A Minibinder for an Actinomycete TIGR03086 Family Protein

The binder covers a largely nonpolar surface of its target, a TIGR03086 family protein from Actinomycetes, where two short strands and their connecting turn lie beside several helices. The 94-residue minibinder meets this surface with its second and third helices. All structures here, and the effect of every mutation, come from computational prediction rather than measurement.

Target sequence: MDIETDTEATDADGPKNQDGGRPDLEPPARHMAELAGAVGDGQLGDRTPCPDYAVRDLLAHVSGLTVAFCAAAKKEFGPLTDTAPGTVPNPELAADWRTALPRQLADLIAAWHSPAAWEGETRAGGFTLPAVVAGRIALNELVVHGWDLARATGQRYAPDPASLGVSYALLGQPDSPTRAPAFGPAVGVARDAPFVDRVIGLSGRSPDWKP

Starting binder sequence: MSETAKEYLAKLRKIRERVAALIERVAEDDDDDDEEEDREELNGIMKEFREVVEAFMKDSPDDDEEAFEELEEEQREFIRLVVRPLMKFFWFRR

Each round mutates the reference, meaning the best design so far, and is compared with it. Mutated residues always belong to the binder, and the partners they touch belong to the target.

Round 1. Phenylalanine 90 changes to glutamate and arginine 94 to histidine. Phe90, in the third helix, lies against the target's Ala124, Gly125, Phe127 and Ile137, while the terminal Arg94 grazes Pro51 and Asp52. The result is a predicted loss. Glu90 touches only Ala84, and His94 meets Cys50 and His145. A carboxylate probably substitutes poorly for a ring in this nonpolar site, although the histidine may share responsibility.

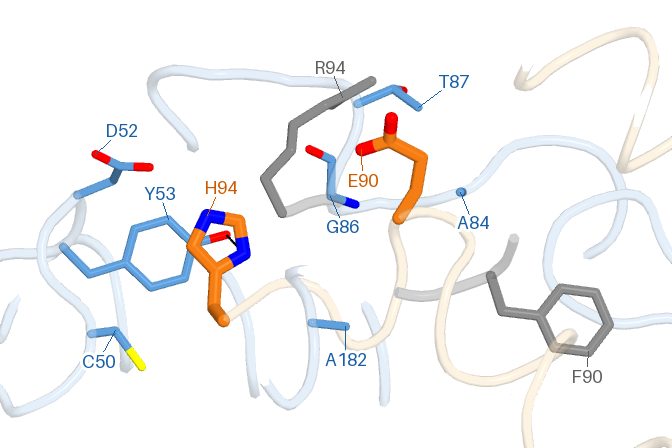
Phenylalanine 90 to glutamate and arginine 94 to histidine near target Cys50, Tyr53 and Ala84, with the old binder overlaid on the new pose, old side chains gray, new ones orange and target residues blue. Only one of the repeated predictions is pictured each time, with dashes for its possible hydrogen bonds; some don't hold up in repeat predictions, and the text doesn't count them.

Round 2. Isoleucine 23 becomes histidine and leucine 86 becomes valine. Ile23, in the first helix, has no lasting target contact, whereas Leu86, in the third, touches Phe127 and Ile137. The pair is predicted to be neutral and is set aside. The binder repositions, with His23 reaching Ala180 and the shorter Val86 keeping only Phe127. New contacts elsewhere, with the target's Val133 and Phe183, may compensate.

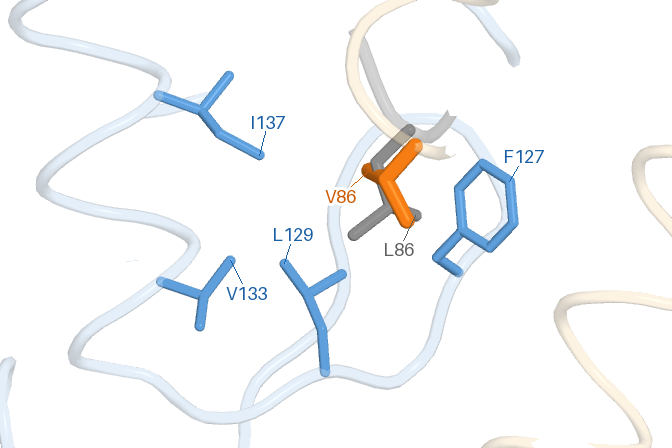
Leucine 86 to valine, with target Phe127, Leu129, Val133 and Ile137.

Round 3. Glutamate 73 changes to isoleucine and phenylalanine 89 to valine, both in the third helix. Glu73 has no regular partner, and Phe89 rests on Phe127. The prediction is essentially unchanged, so the reference stands. Ile73 also lacks a partner, while Val89, in an altered pose, touches Ala84, Gly125 and Phe127. A smaller nonpolar group appears adequate here.

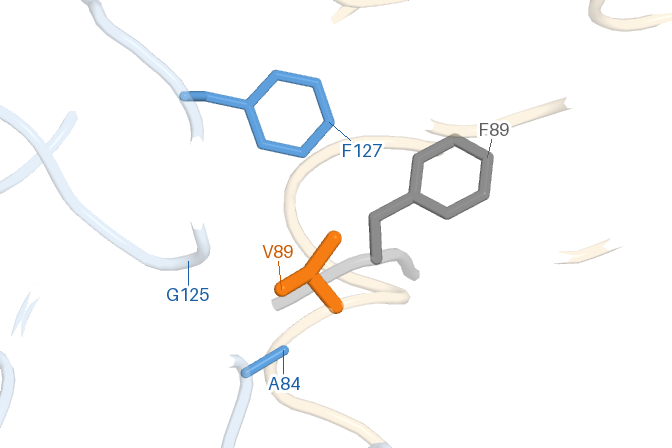
Phenylalanine 89 to valine, with target Ala84, Gly125 and Phe127.

Round 4. Arginine 50 becomes phenylalanine and arginine 94 becomes glutamine. Arg50, in the second helix, forms a salt bridge with Glu121, and Arg94 skims Pro51 and Asp52. A predicted gain makes this the new reference. Phe50 lies across Glu121, Leu129 and Pro130, while Gln94 brushes Cys50, Tyr53, Phe183 and Arg205. As the binder resettles, its Met46 and Lys47 reach the target's Thr128. Covering the strands with a ring plausibly outweighs an exposed salt bridge, but the two mutations cannot be credited separately.

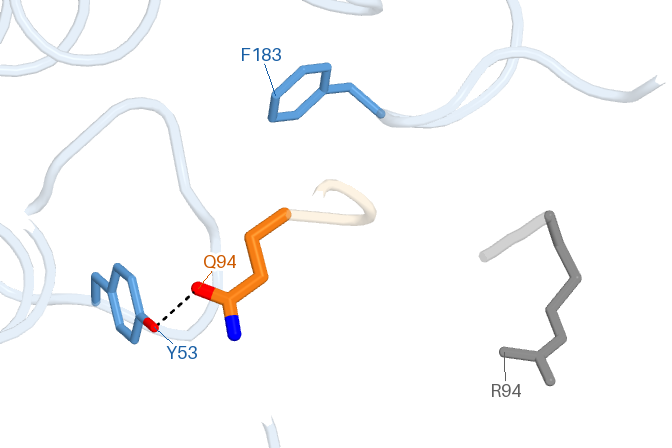
Arginine 94 to glutamine near target Tyr53 and Phe183, with the old binder overlaid on the new pose.

Round 5. Arginine 39 changes to asparagine and glutamine 94 to tyrosine. Arg39, in the second helix, leans on Phe127, and Gln94 has only the glancing contacts just described. The pair is predicted to be strongly deleterious and is dropped. The binder cannot be placed reliably, so its new contacts are unknown. Asparagine may be too short to cover Phe127, or tyrosine too bulky for the terminus.

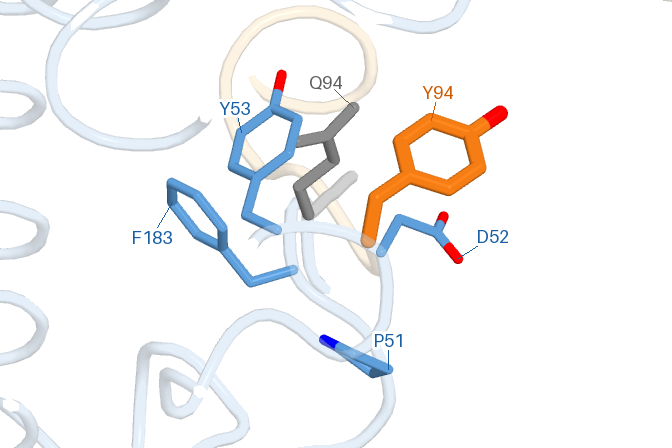
Glutamine 94 to tyrosine, with the variant overlaid on the earlier pose near target Pro51, Asp52, Tyr53 and Phe183.

Round 6. Arginine 84 and leucine 86 each change to tyrosine. In the reference, Arg84 forms a salt bridge with the target's Asp6, and Leu86 sits against Phe127 and Leu129. A large predicted loss follows, and neither is kept. Again the model offers no trustworthy arrangement. Crowding by a rigid ring at position 86 is one possible cause, though the change at 84 could also contribute.

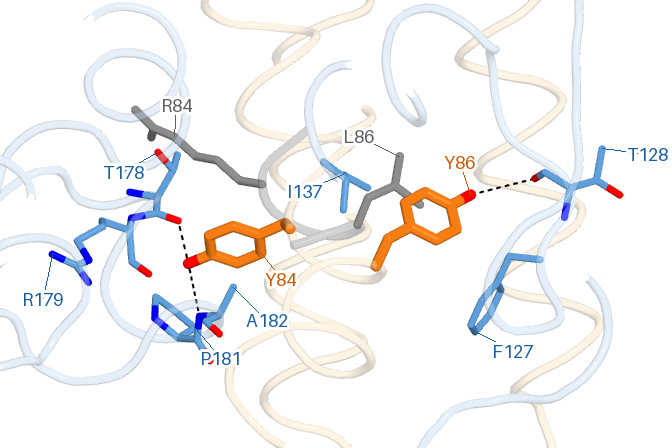
Arginine 84 to tyrosine and leucine 86 to tyrosine, with target Phe127, Ile137, Thr178 and Arg179.

Round 7. Leucine 42, which touches Phe127 from the second helix, changes to phenylalanine. This single mutation is predicted to be beneficial and joins the reference. Phe42 keeps the same partner, but the binder moves: its Arg39, Asn43 and Phe50 gain the target's Gly126, Thr128 and Gly120, respectively, while some contacts with Leu129 and Pro85 disappear. Pairing aromatic rings probably seats the helix better along the strands.

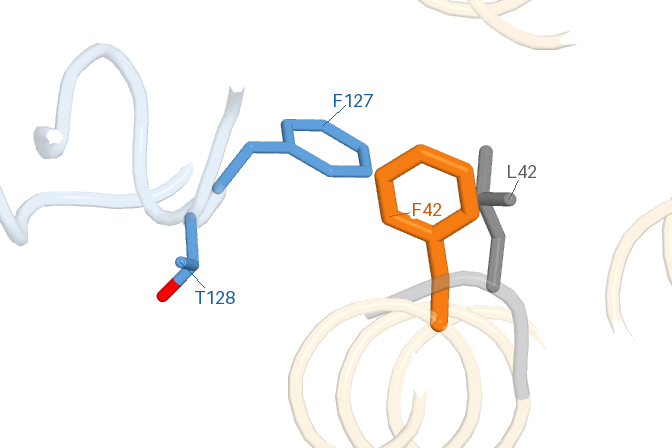
Leucine 42 to phenylalanine, with target Phe127 and Thr128.

Round 8. Glutamate 54 becomes arginine and tryptophan 91 becomes methionine. Glu54, in the second helix, has no consistent partner, while Trp91, in the third, contacts Leu171, Phe183 and Ser203. Together they give a predicted gain and are carried forward. Arg54 forms a salt bridge with Glu121, and Met91 retains Phe183. The binder's Met46 also regains Leu129, and its Leu86 reaches Val133. Reversing the charge near Glu121 is a likely benefit, but flexible methionine may also let the third helix fit more closely.

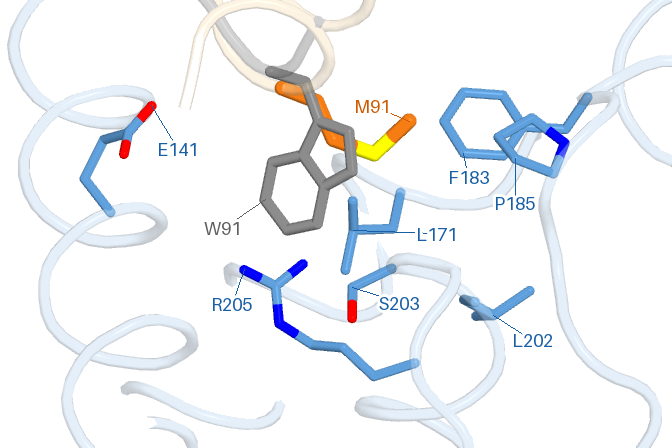
Tryptophan 91 to methionine, with target Leu171, Phe183, Ser203 and Arg205.

Round 9. Arginine 84 changes to glutamine and phenylalanine 89 to valine. Arg84 now only grazes Gly172, Gln173 and Ala182, and Phe89 touches Pro85 and Phe127. The predicted effect is neutral, leaving the reference in place. Gln84 hydrogen-bonds to the backbone of Leu170 and meets Thr178 and Arg179, while Val89 keeps both partners. The new hydrogen bond may merely replace bonds to water.

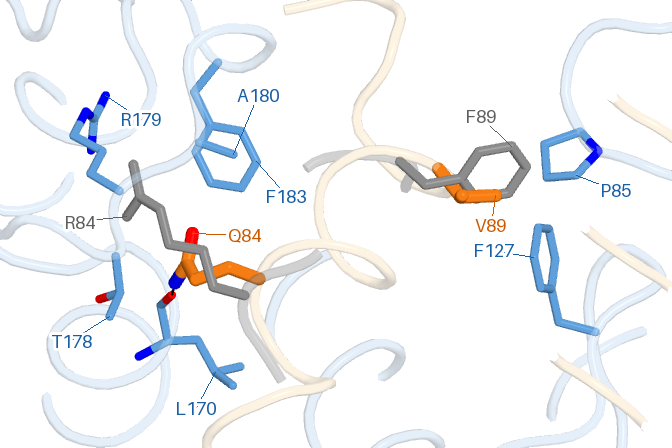
Arginine 84 to glutamine and phenylalanine 89 to valine, with target Pro85, Phe127, Leu170 and Arg179.

Round 10. Arginine 84 to glutamine is now paired with phenylalanine 92 to glutamine. Arg84 has the same faint contacts, and Phe92, late in the third helix, has no stable ones. Neither gain nor loss is predicted, and the pair is discarded. Gln84 just brushes Leu171, Gln92 remains free, and the binder's Leu86 loses Val133. The changing partners of Gln84 suggest a loosely held, peripheral position.

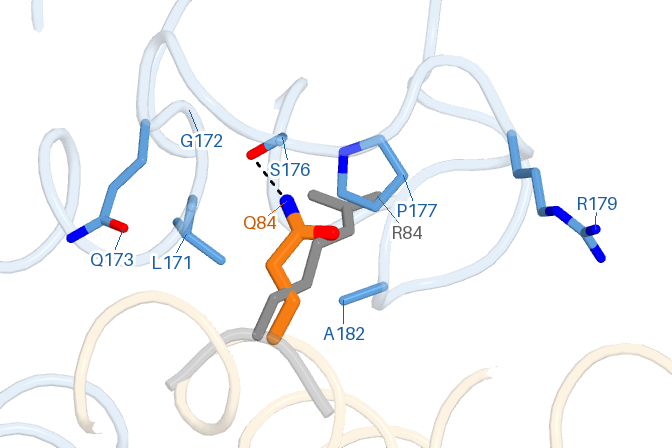
Arginine 84 to glutamine, with target Leu171, Gly172, Gln173 and Ala182.

Round 11. Aspartate 30, a loop residue with no persistent target contact, changes to proline. The mutation is predicted to be neutral and is not retained. Pro30 likewise stays clear of the target, although the binder's Phe89 picks up Gly125. Any stiffening of this loop seems to matter little to the interface.

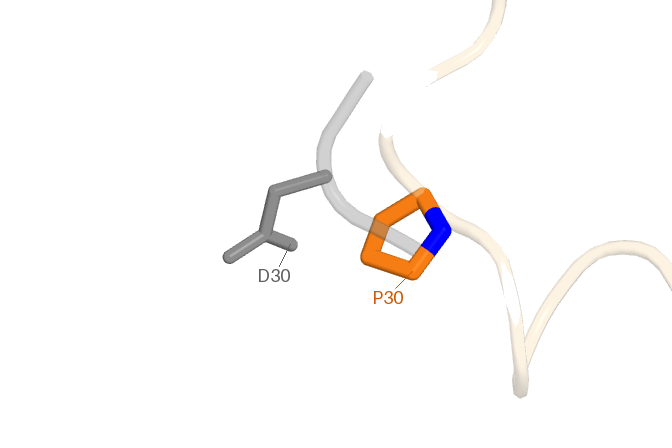
Aspartate 30 to proline, with no target residue near enough to draw.

Round 12. Phenylalanine 92, which has no regular partner, changes to glutamine on its own. The prediction holds level, and the reference stays. Gln92 touches Ala182, while the binder's Phe89 gains Gly125 and its Leu86 loses Val133. The ring at 92 appears dispensable, presumably because it covers little of the target.

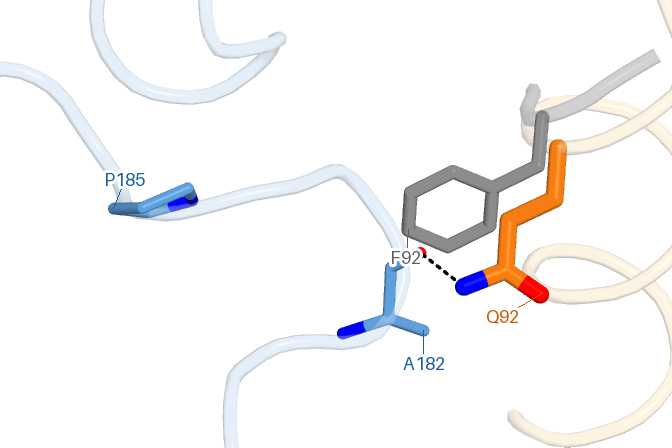
Phenylalanine 92 to glutamine, with target Ala182 and Pro185.

Round 13. Phenylalanine 42, resting against Phe127, reverts to leucine. The reversion brings a predicted loss, so phenylalanine remains. Leu42 still touches Phe127, but the binder's Arg39 loses Gly126 and its Asn43 loses Thr128. New contacts with Leu129 and Pro130 evidently do not compensate, nor does moving the binder's Lys47 away from the like-charged Arg123. This mirrors round 7 and suggests that the ring helps position its neighbors.

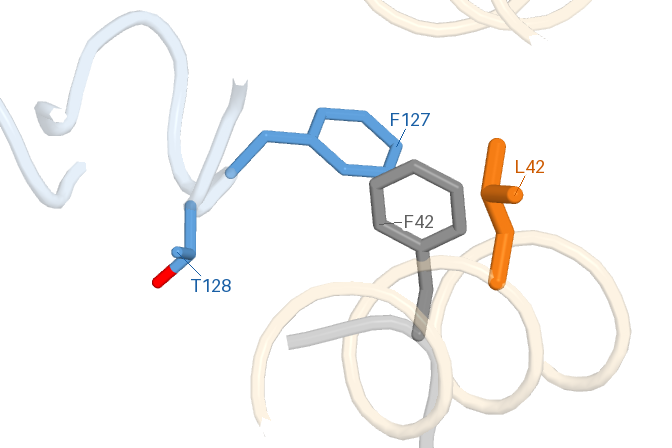
Phenylalanine 42 to leucine, with target Phe127 and Thr128.

Round 14. Phenylalanine 50 reverts to arginine, and lysine 88, in the third helix, becomes methionine. Phe50 covers Gly120, Glu121 and Pro130, whereas Lys88 scarcely reaches Phe183. The combination is predicted to be severely deleterious and is rejected. Arg50 bridges to Glu121 and hydrogen-bonds to the Thr128 backbone, and Met88 meets Phe183 and Ser203. The binder is displaced, bringing its first helix onto Phe183, while its Arg39 loses Gly126 and its Asn43 loses Thr128. Removing the ring may unseat the second helix, or Met88 may favor a competing arrangement.

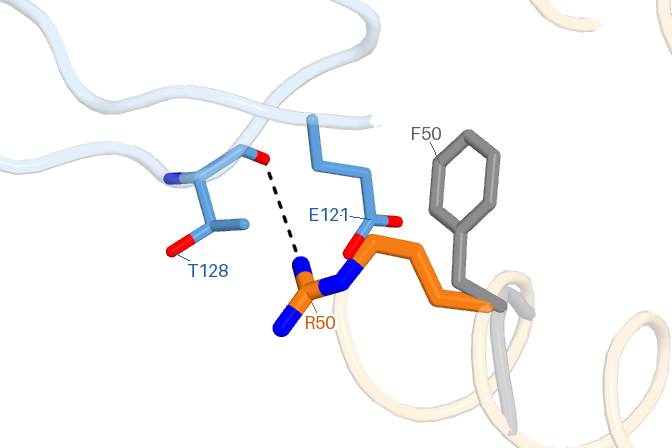
Phenylalanine 50 to arginine near target Glu121 and Thr128, with the old binder overlaid on the new pose.

Round 15. Aspartate 30 to proline is combined with phenylalanine 92 to glutamine. Neither original residue holds a target contact. Like each mutation alone, the pair is predicted to be neutral, and it is left out. Pro30 remains distant and Gln92 only skims Ala182, consistent with both lying outside the main interface.

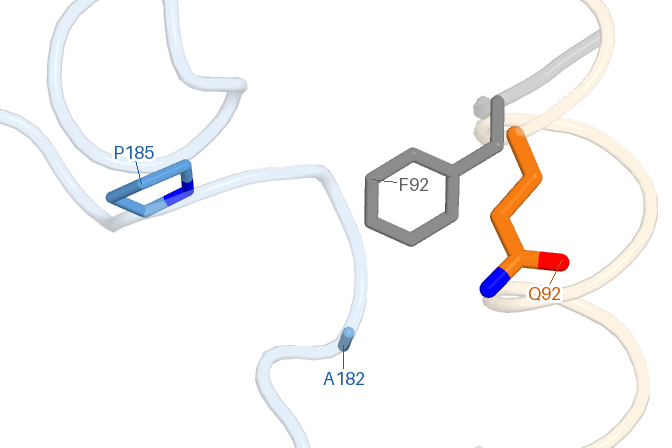
Phenylalanine 92 to glutamine, with target Ala182 and Pro185.

Round 16. Leucine 86 changes to valine and methionine 87 to isoleucine. Leu86 contacts Phe127, Leu129 and Val133, while Met87 spans Ile137 and Leu170. The outcome is a predicted loss, and the reference is kept. In a changed pose, Val86 makes only faint contacts and Ile87 retains just Leu170. The binder's Phe90 also loses Ile137, and its Met91 loses Phe183. These shorter, beta-branched side chains probably lack the necessary reach. Valine 86 is tolerated in round 2, so the cause may be Ile87, the combination or the different reference.

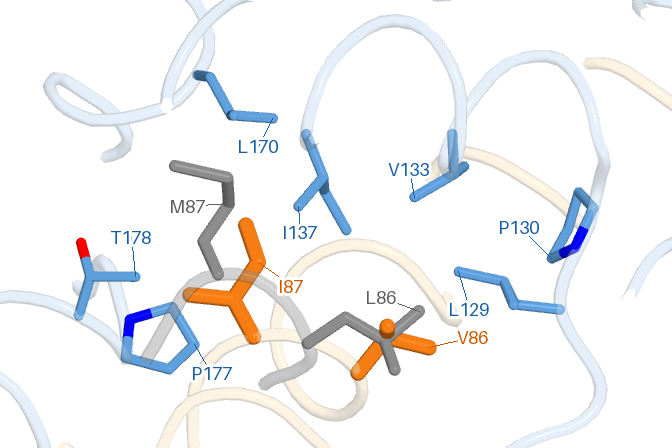
Leucine 86 to valine and methionine 87 to isoleucine, with target Leu129, Val133, Ile137 and Leu170.

The best design overall is that of round 8, carrying Phe42, Phe50, Arg54, Met91 and Gln94. It shows a large predicted gain over the start, and its interface is modelled with confidence.

Final binder sequence: MSETAKEYLAKLRKIRERVAALIERVAEDDDDDDEEEDREEFNGIMKEFFEVVRAFMKDSPDDDEEAFEELEEEQREFIRLVVRPLMKFFMFRQ

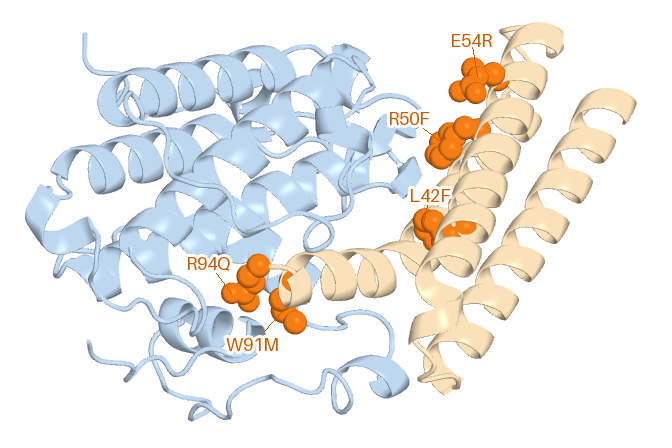
The final complex, with the target pale blue, the binder pale orange and side chains that differ from the start shown as orange spheres.

Against this target, the predictions favor nonpolar coverage of the strands, edged by polar interactions. On the binder's second helix, the clearest preference is phenylalanine at 42, against the target's Phe127. The favored design also has a ring at 50 over Pro130 and a positive charge at 54 beside Glu121, although neither is tested alone. Arg39 and Met46 extend the coverage, and Asn43 hydrogen-bonds to the backbone of the target's Gly126 and Thr128.

On the third helix, the predictions favor hydrophobic side chains with reach: Leu86 against the target's Phe127, Leu129 and Val133, Met87 between Ile137 and Leu170, Phe90 against Phe69, Ala124 and Ile137, and Met91 on Phe183. The terminal Gln94 supplies a hydrogen bond to the target's Arg205. Binder positions 30 and 92 tolerate the substitutions tried, as apparently do valine at 89 and glutamine at 84.

The predictions argue against shrinking the side chain at 42. On the weaker evidence of paired mutations, they also disfavor a negative charge at 90, beta-branched residues at both 86 and 87, tyrosines at 84 and 86, asparagine at 39 with tyrosine at 94, and arginine at 50 with methionine at 88.